# Mutating a minibinder against a HicA family toxin

The target is a type II toxin-antitoxin system HicA family toxin from Candidatus Accumulibacter.

Target sequence: MTPPTVSNVEKFAKLRRALADMAGSANTSSRGFAALLREFGFCLRPPGGTGHVVVTHPAFMLGPDDEANYNGEHGKGNAIKRPYIKKFLKLVDSNKEALEGYLK

Starting binder sequence: SPEVERAASRGFRGQLERKLAKVETFRQLGRLARYARDYVRQFVSDPVRRRRLLALADRLVARKLAELRRAA

Computed backbone of the complex, before any changes:
């Protein structure tokens, strides 16, 4: 008899809570944000010359009109601007069903 | 992973058709066509399946191009 695990039932919800907490935070590191996106299954392509990170997902198309990218290296420090985090919060909410199926 | 490739392959046509329905300009079409081909190359490694999906994308894009030319 195997008890239910938190990861099997609530993995999307756990990751969404973490992302929402980052969206409310004053200082979120670029490394921490990228790590969380990778936990959702996003593929991150490092910037060539502009600092922008191109983001894709195997369970749904993200572009080109609502292209999911962000600048991880713009300006000083390693902080991610809050509007980028809020954009990804909206993206994961809009693709909840696909992400829940992928993350199980 | 095989599960990832299978999921991307199964959803590809429907997602591309929905995005094509929203295209109104030649520039939008060109951007979508490039994006769709890059998506297949990224997530579909089997050469037979990749070739099939790239050909499908080209056919759907060509159909939409003809529609835009008639509307112009």
């Amino acid at each position: 008899m195997t008890p239910p695990t938190v990861s099997n039932v609530e993995k999307f919800a756990k990751l969404r809570r973490a992302l929402a907490d980052m969206a409310g935070s004053a200082n979120t590191s670029s490394r921490g944000f990228a790590a969380l996106l990778r936990e959702f299954g996003f593929c991150l392509r490092p910037p060539g010359g502009t600092g922008h990170v191109v983001v894709t997902h195997p369970a749904f198309m993200l572009g080109p009109d609502d292209e999911a990218n962000y600048n991880g290296e713009h300006g000083k420090g390693n902080a991610i601007k809050r509007p980028y985090i809020k954009k990804f919060l909206k993206l994961v909410d809009s693709n909840k069903e696909a992400l829940e199926g992928y993350l199980k | 992973s095989p599960e990832v490739e299978r999921a991307a392959s199964r959803g590809f046509r429907g997602q591309l058709e929905r995005k094509l329905a929203k295209v109104e300009t030649f520039r939008q079409l060109g951007r979508l066509a490039r994006y769709a081909r890059d998506y297949v190359r990224q997530f579909v490694s089997d050469p037979v399946r990749r070739r099939r999906l790239l050909a499908l994308a080209d056919r759907l894009v060509a159909r939409k191009l003809a529609e835009l030319r008639r509307a112009a």

All structures and outcomes below are computational predictions, untested by experiment.

## Design 1: A8Q and L32Y

With A8Q and L32Y, the binder underperforms the baseline, the starting sequence, in silico. In helix 1, Ala8 only grazes target Pro58, whereas Gln8 packs against it and hydrogen-bonds to its backbone. In helix 2, Tyr32 keeps the leucine's contact with target Pro64 and adds hydrogen bonds to Asp65. These gains may be outweighed elsewhere, since binder Lys19 loses its bond to the target's Gly63 backbone and binder Tyr35 leaves target Met61. Neither mutation is kept.

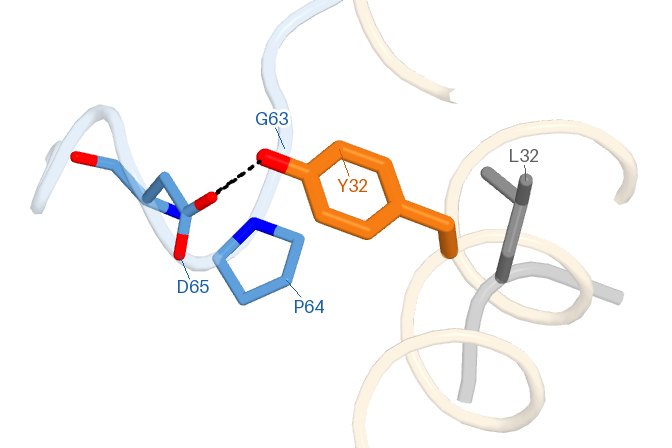
L32Y near target Gly63, Pro64 and Asp65, with the old side chain gray, the new one orange and target residues blue. Dashes in these pictures mark polar contacts in a single prediction; the description keeps to bonds found in a majority of the models.

## Design 2: F12K

F12K leaves predicted affinity essentially unchanged. Phe12 in helix 1 rests on target Met61, while Lys12 lies against Ala59 and Phe60 and hydrogen-bonds to the Pro58 backbone. The new contacts seem to offset the lost aromatic packing, and the baseline stays.

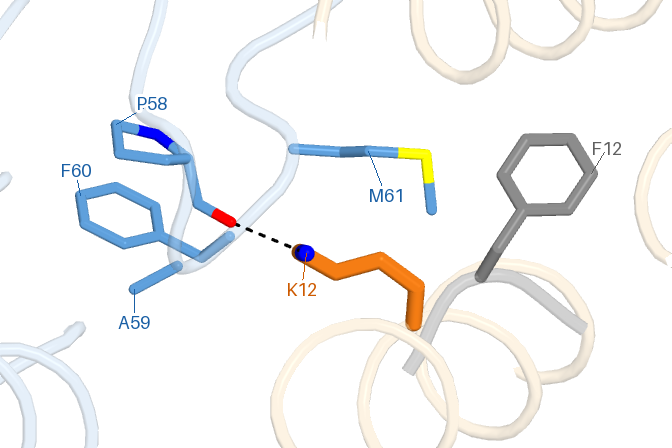
F12K beside target Pro58, Ala59, Phe60 and Met61.

## Design 3: R31F and F43M

The pair R31F and F43M comes out far behind in the prediction, with no reliable binding mode. Both sites are in helix 2. Arg31 forms a salt bridge with target Asp65, which phenylalanine cannot do, and Phe43 packs against target Cys43, Thr56, His57 and Pro58, where a flexible methionine may fit less well. Either loss could be responsible, and both mutations are dropped.

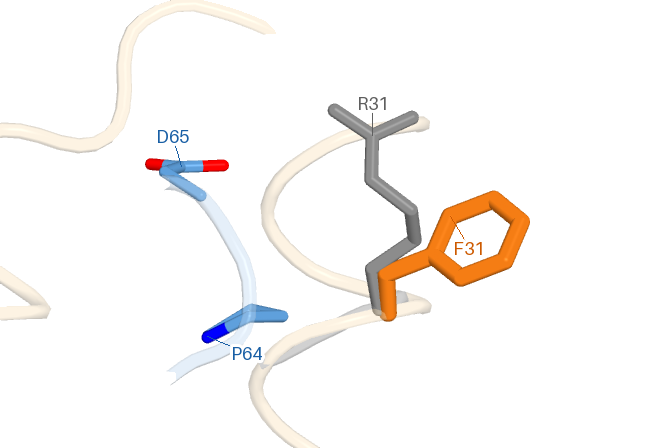
R31F superimposed on the baseline pose, near target Pro64 and Asp65.

## Design 4: K19E and Y39K

Combining K19E with Y39K sharply decreases predicted affinity and leaves the binder's placement uncertain. In the baseline, Lys19 of helix 1 packs on target Met61 and bonds to the Gly63 backbone. Tyr39 of helix 2 covers target Phe60 and Met61 and bonds to the His57 and Pro58 backbones. Glutamate cannot donate a hydrogen bond as lysine does, and lysine lacks tyrosine's flat face, so both are plausible causes. The pair is discarded.

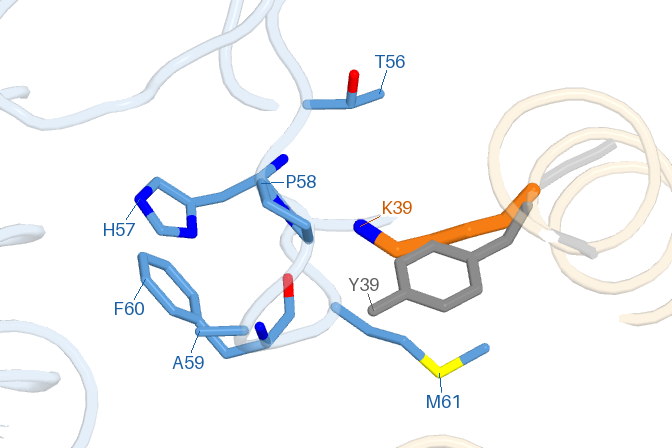
Y39K overlaid on the baseline pose, along target residues Thr56 to Met61.

## Design 5: Q15F

The predicted effect of Q15F is strongly negative, and no dependable complex emerges. Gln15 in helix 1 lies against target Phe60 and Met61 and hydrogen-bonds to the Met61 backbone. Those hydrophobic neighbors might seem to suit phenylalanine, but its ring is bulkier and cannot make that bond. The site probably needs a slim polar group, and Gln15 stays.

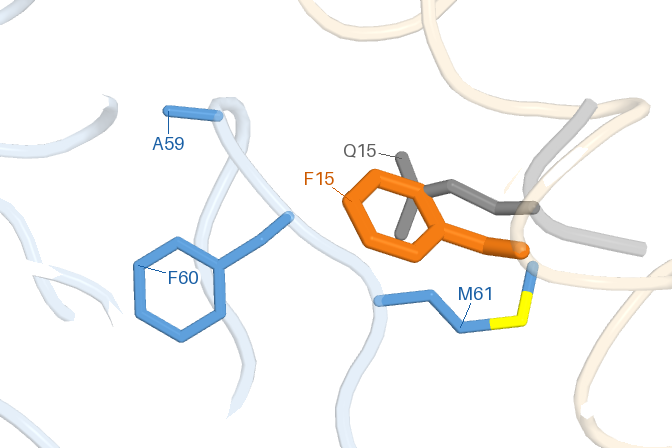
Q15F beside target Ala59, Phe60 and Met61.

## Design 6: A36M

The A36M design is predicted to bind more weakly than the baseline. Ala36 in helix 2 scarcely reaches target Met61, while Met36 packs against it, and binder Ala7 gains contact with target Ala59. The contacts do not explain the decline, though crowding around target Met61 is possible. Alanine is retained.

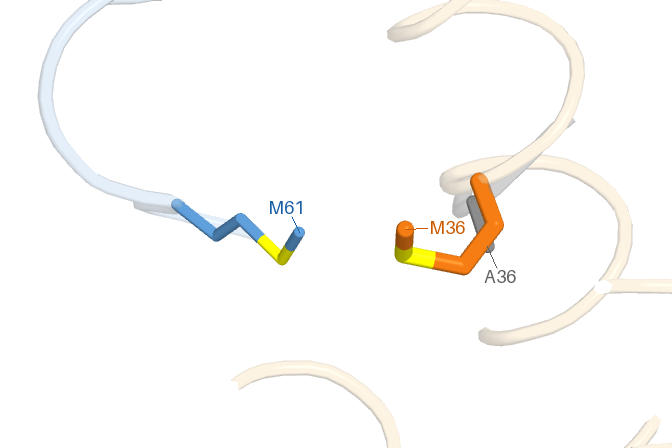
A36M next to target Met61.

## Design 7: Y35D and F43Y

Together, Y35D and F43Y underperform in silico. Tyr35 in helix 2 spans target Met61, Gly63 and Pro64 and bonds to the Leu62 and Gly63 backbones, whereas Asp35 makes only glancing contact. Tyr43 preserves the phenylalanine's packing and adds a hydrogen bond to target Thr56. This points to position 35, since a carboxylate cannot donate hydrogen bonds to backbone carbonyls, but the pairing leaves the cause unproven. Neither mutation goes forward.

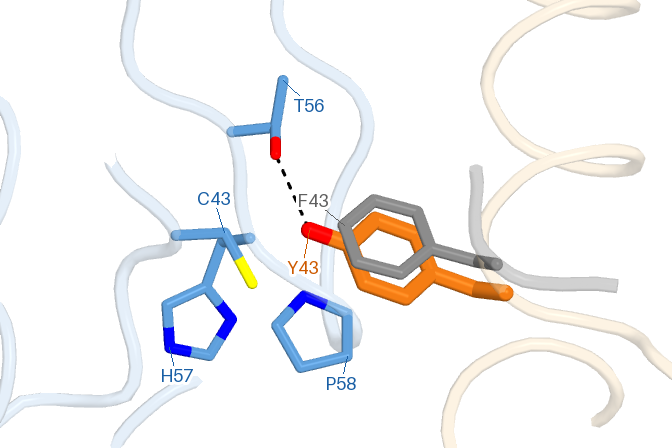
F43Y against target Cys43, Thr56, His57 and Pro58.

## Design 8: F43G

Predicted affinity decreases steeply with F43G, and the binder has no well-defined position. Glycine removes the entire side chain that covers target Cys43, Thr56, His57 and Pro58, and it also tends to destabilize helices. Binder Phe43 therefore looks like an anchor, and it remains.

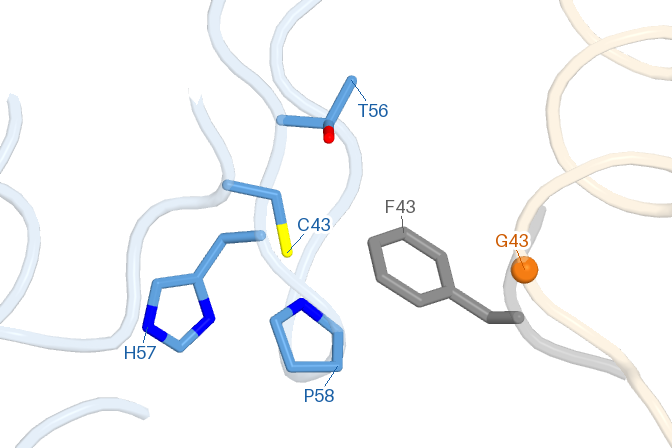
F43G mapped onto the baseline pose, facing target Cys43, Thr56, His57 and Pro58.

## Design 9: Y35M

Y35M comes out behind in the prediction. Met35 packs along target Leu62, Gly63 and Pro64 but makes none of the tyrosine's backbone hydrogen bonds. Binder Lys19 and Tyr39 also lose bonds, to target Gly63 and His57 respectively. Packing alone appears insufficient on this stretch of loop, and the baseline holds.

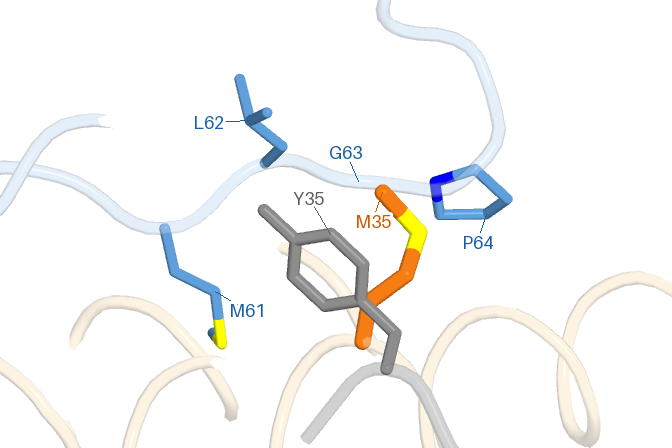
Y35M alongside target Met61, Leu62, Gly63 and Pro64.

## Design 10: K19M and F43R

With K19M and F43R, the binder is predicted to bind far more weakly, and its docking is unresolved. Methionine resembles lysine in shape but lacks the amino group that bonds to the target's Gly63 backbone. Arginine brings a charge to the largely nonpolar patch around target Cys43 and Pro58. The two effects cannot be separated, and both mutations are rejected.

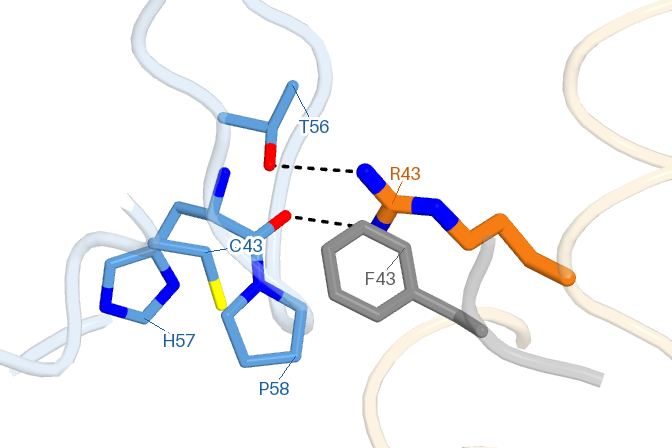
F43R near target Cys43, Thr56, His57 and Pro58.

## Design 11: A7V and Y39F

The design with A7V and Y39F outperforms the baseline in silico. Ala7 in helix 1 just brushes target Pro58, while the larger Val7 packs against Ala59 and Tyr102. Phe39 gives up the tyrosine's backbone hydrogen bonds but keeps a ring on target Met61 and packs on Pro58. Binder Leu16 also reaches target Met61, although some contacts of binder Lys19, Leu32 and Tyr35 lapse. Better hydrophobic fit may explain the gain, which cannot be credited to either mutation alone. Both enter the baseline.

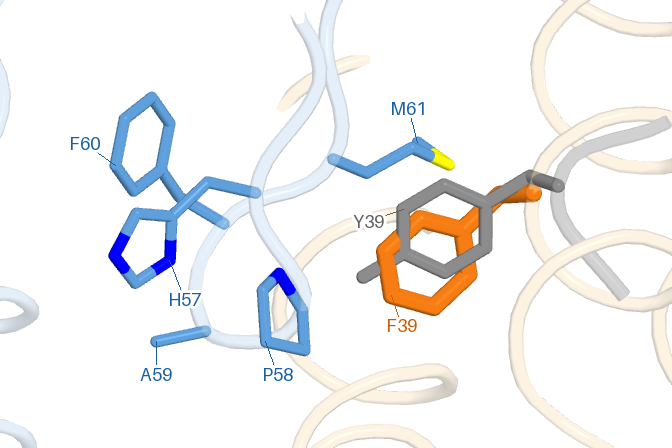
Y39F beside target residues His57 to Met61.

## Design 12: F12A and Q15H

Adding F12A and Q15H has a negative predicted effect. Ala12 loses nearly all of the phenylalanine's contact with target Met61. Gln15 now bonds to the backbones of target Ala59 and Met61, and His15 keeps only the Ala59 bond, though it packs from Ala59 to Met61. Binder Lys19 also loses its hold on target Met61. A looser grip on that residue is a likely cause, and neither mutation is kept.

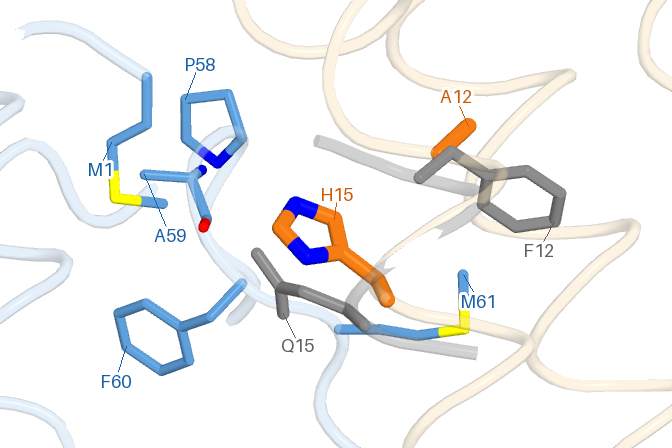
Q15H and F12A near target Met1, Pro58, Ala59, Phe60 and Met61.

## Design 13: R31F and F39M

R31F with F39M falls far behind in the prediction, yielding no trustworthy pose. In this baseline, Arg31 packs on target Pro64, and Phe39 on target Pro58 and Met61. Methionine keeps position 39 hydrophobic but removes its ring. R31F has now appeared in two poorly ranked pairs, but never alone, so its share is uncertain. The baseline is unchanged.

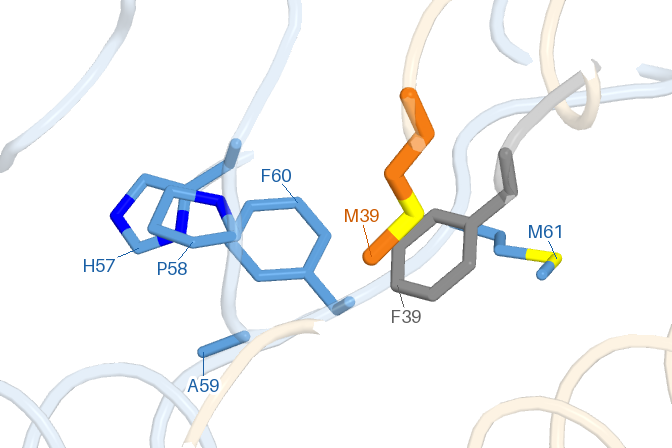
F39M along target residues His57 to Met61.

## Design 14: F39L

F39L on its own greatly decreases predicted affinity, again without a credible complex. Leucine is hydrophobic, but its branched side chain probably cannot lie against target Pro58 and Met61 as a flat ring does. This reading also fits the results with lysine and methionine here. Binder Phe39 is retained.

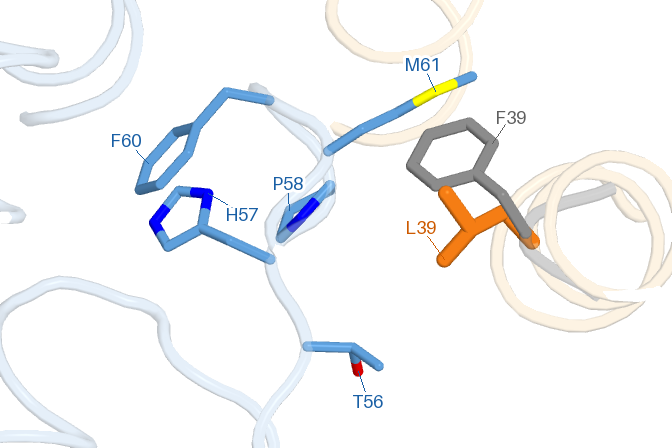
F39L near target Thr56, His57, Pro58, Phe60 and Met61.

## Design 15: F12K and F39H

With F12K and F39H, the binder is predicted to bind more tightly. Lys12 maintains packing on target Met61 and adds a bond to the Pro58 backbone. His39 keeps the phenylalanine's contacts, extends them to target Phe60, and hydrogen-bonds to the His57, Pro58 and Phe60 backbones. Elsewhere, binder Val23 and Gln28 reach target Pro64, while binder Val4 and Val7 lose their contacts.

Histidine combines a flat ring with polar nitrogens, which may suit a loop offering both nonpolar side chains and exposed backbone. F12K was neutral in an earlier background, hinting that His39 matters more without establishing it. Both mutations join the baseline.

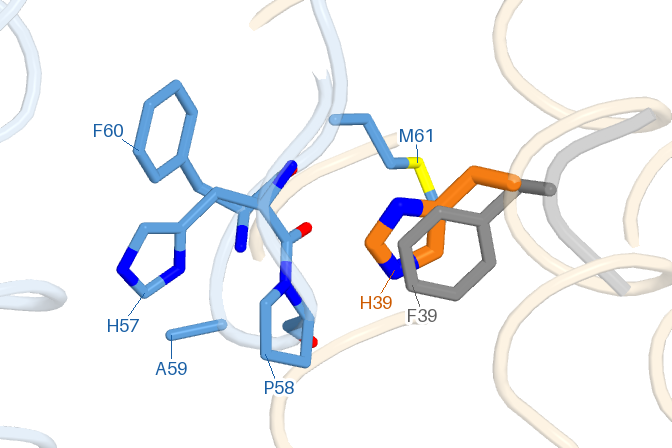
F39H beside target residues His57 to Met61.

## Design 16: Q28F

Q28F underperforms by a wide margin in silico, and its binding mode is undetermined. Gln28 in helix 2 packs on target Pro64 and hydrogen-bonds to Asp65. Phenylalanine would remove that bond and set a bulky nonpolar group beside a carboxylate, which plausibly explains the result. Glutamine stays.

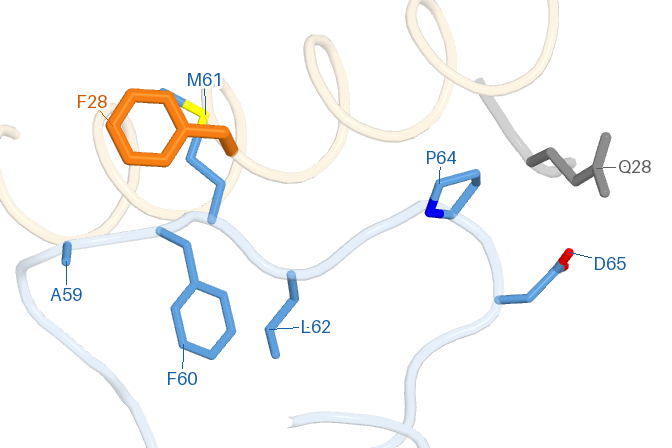
Q28F placed on the baseline pose, with target residues Ala59 to Leu62, Pro64 and Asp65.

## Design 17: K19M and A36M

The predicted effect of K19M with A36M is severely negative, leaving no convincing pose. Lys19 now runs along target Met61, Leu62 and Gly63, bonding to the Met61 backbone and to Asn95, and methionine cannot replace those bonds. A36M enlarges a residue that barely meets target Met61. Its milder penalty when tried alone suggests that losing Lys19 contributes, although the baseline has since changed. Both are dropped.

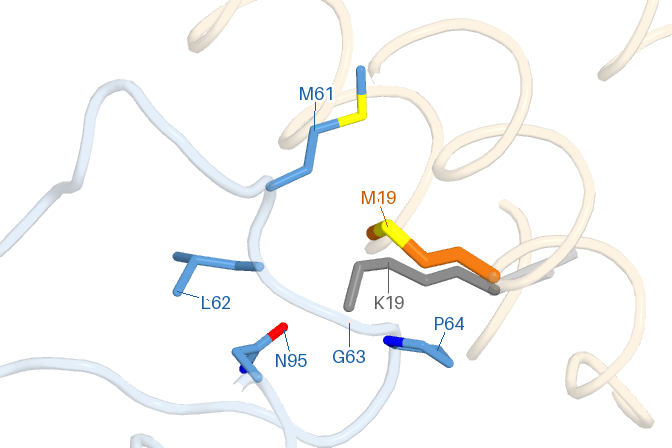
K19M superimposed on the baseline pose, near target residues Met61 to Pro64 and Asn95.

## Design 18: Y35N

Predicted affinity increases with Y35N. In this baseline, Tyr35 packs on target Leu62 and Gly63 and bonds to the Asp66 backbone. The smaller Asn35 still touches Leu62 and instead bonds to the Leu62 and Gly63 backbones. The gain comes even though binder Lys19 loses contact with target Leu62 and binder Arg31 loses a bond to target Asp66. Asparagine's side chain can donate hydrogen bonds, unlike those of aspartate and methionine, so suitable polar chemistry seems to matter more here than size. Y35N is kept.

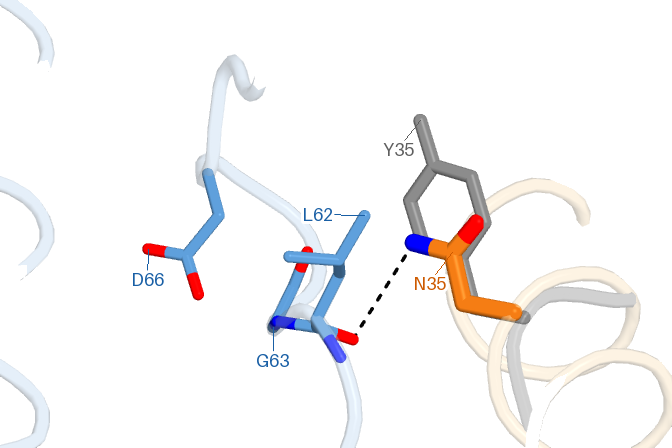
Y35N near target Leu62, Gly63 and Asp66.

## The final design

Design 18 is the best overall. It differs from the start by A7V, F12K, Y35N and Y39H, and it comes out far ahead of that sequence in the prediction, with a confidently modelled interface.

Final binder sequence: SPEVERVASRGKRGQLERKLAKVETFRQLGRLARNARDHVRQFVSDPVRRRRLLALADRLVARKLAELRRAA

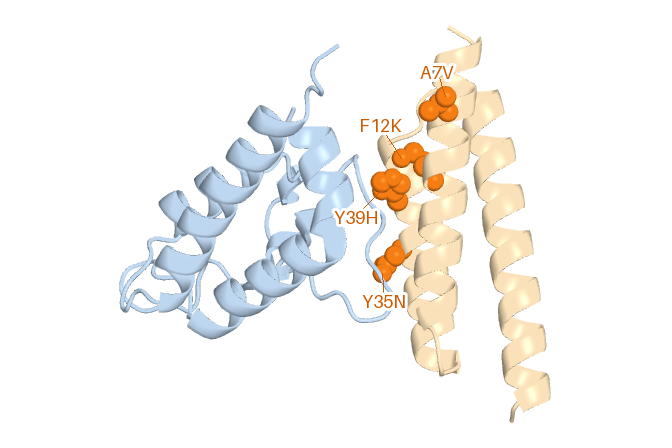
The final complex, with the target pale blue, the binder pale orange and the side chains that differ from the start as orange spheres.

## What this target wants from a binder

The predictions favor a binder that follows the target's loop from His57 to Asp65, hydrogen-bonding to its backbone while packing on Pro58, Phe60, Met61 and Pro64.

In binder helix 2, they favor phenylalanine at 43, against target Cys43 and Thr56 to Pro58, with Gln42 bonding to target Thr56. Position 39 appears to need a flat ring, and the best design uses histidine, which also bonds to the backbone. Position 35 does best with a compact hydrogen-bond donor, asparagine. Binder Gln28 and Arg31 provide polar and charged partners for target Asp65, while binder Val23 and Leu32 cover target Pro64.

In helix 1, the predictions favor Gln15 and Lys19 as partners for the backbone around target Met61, with Leu16 packing on its side chain. The evidence for Lys19 and Arg31 comes only from paired mutations. Binder position 12 accepts phenylalanine or lysine.

The changes to avoid are phenylalanine in place of Gln15 or Gln28, loss of the ring at 39 or 43, and methionine at 35 or 36. Added contact alone does not ensure higher predicted affinity. The favored side chains match the loop's shape and satisfy its polar groups.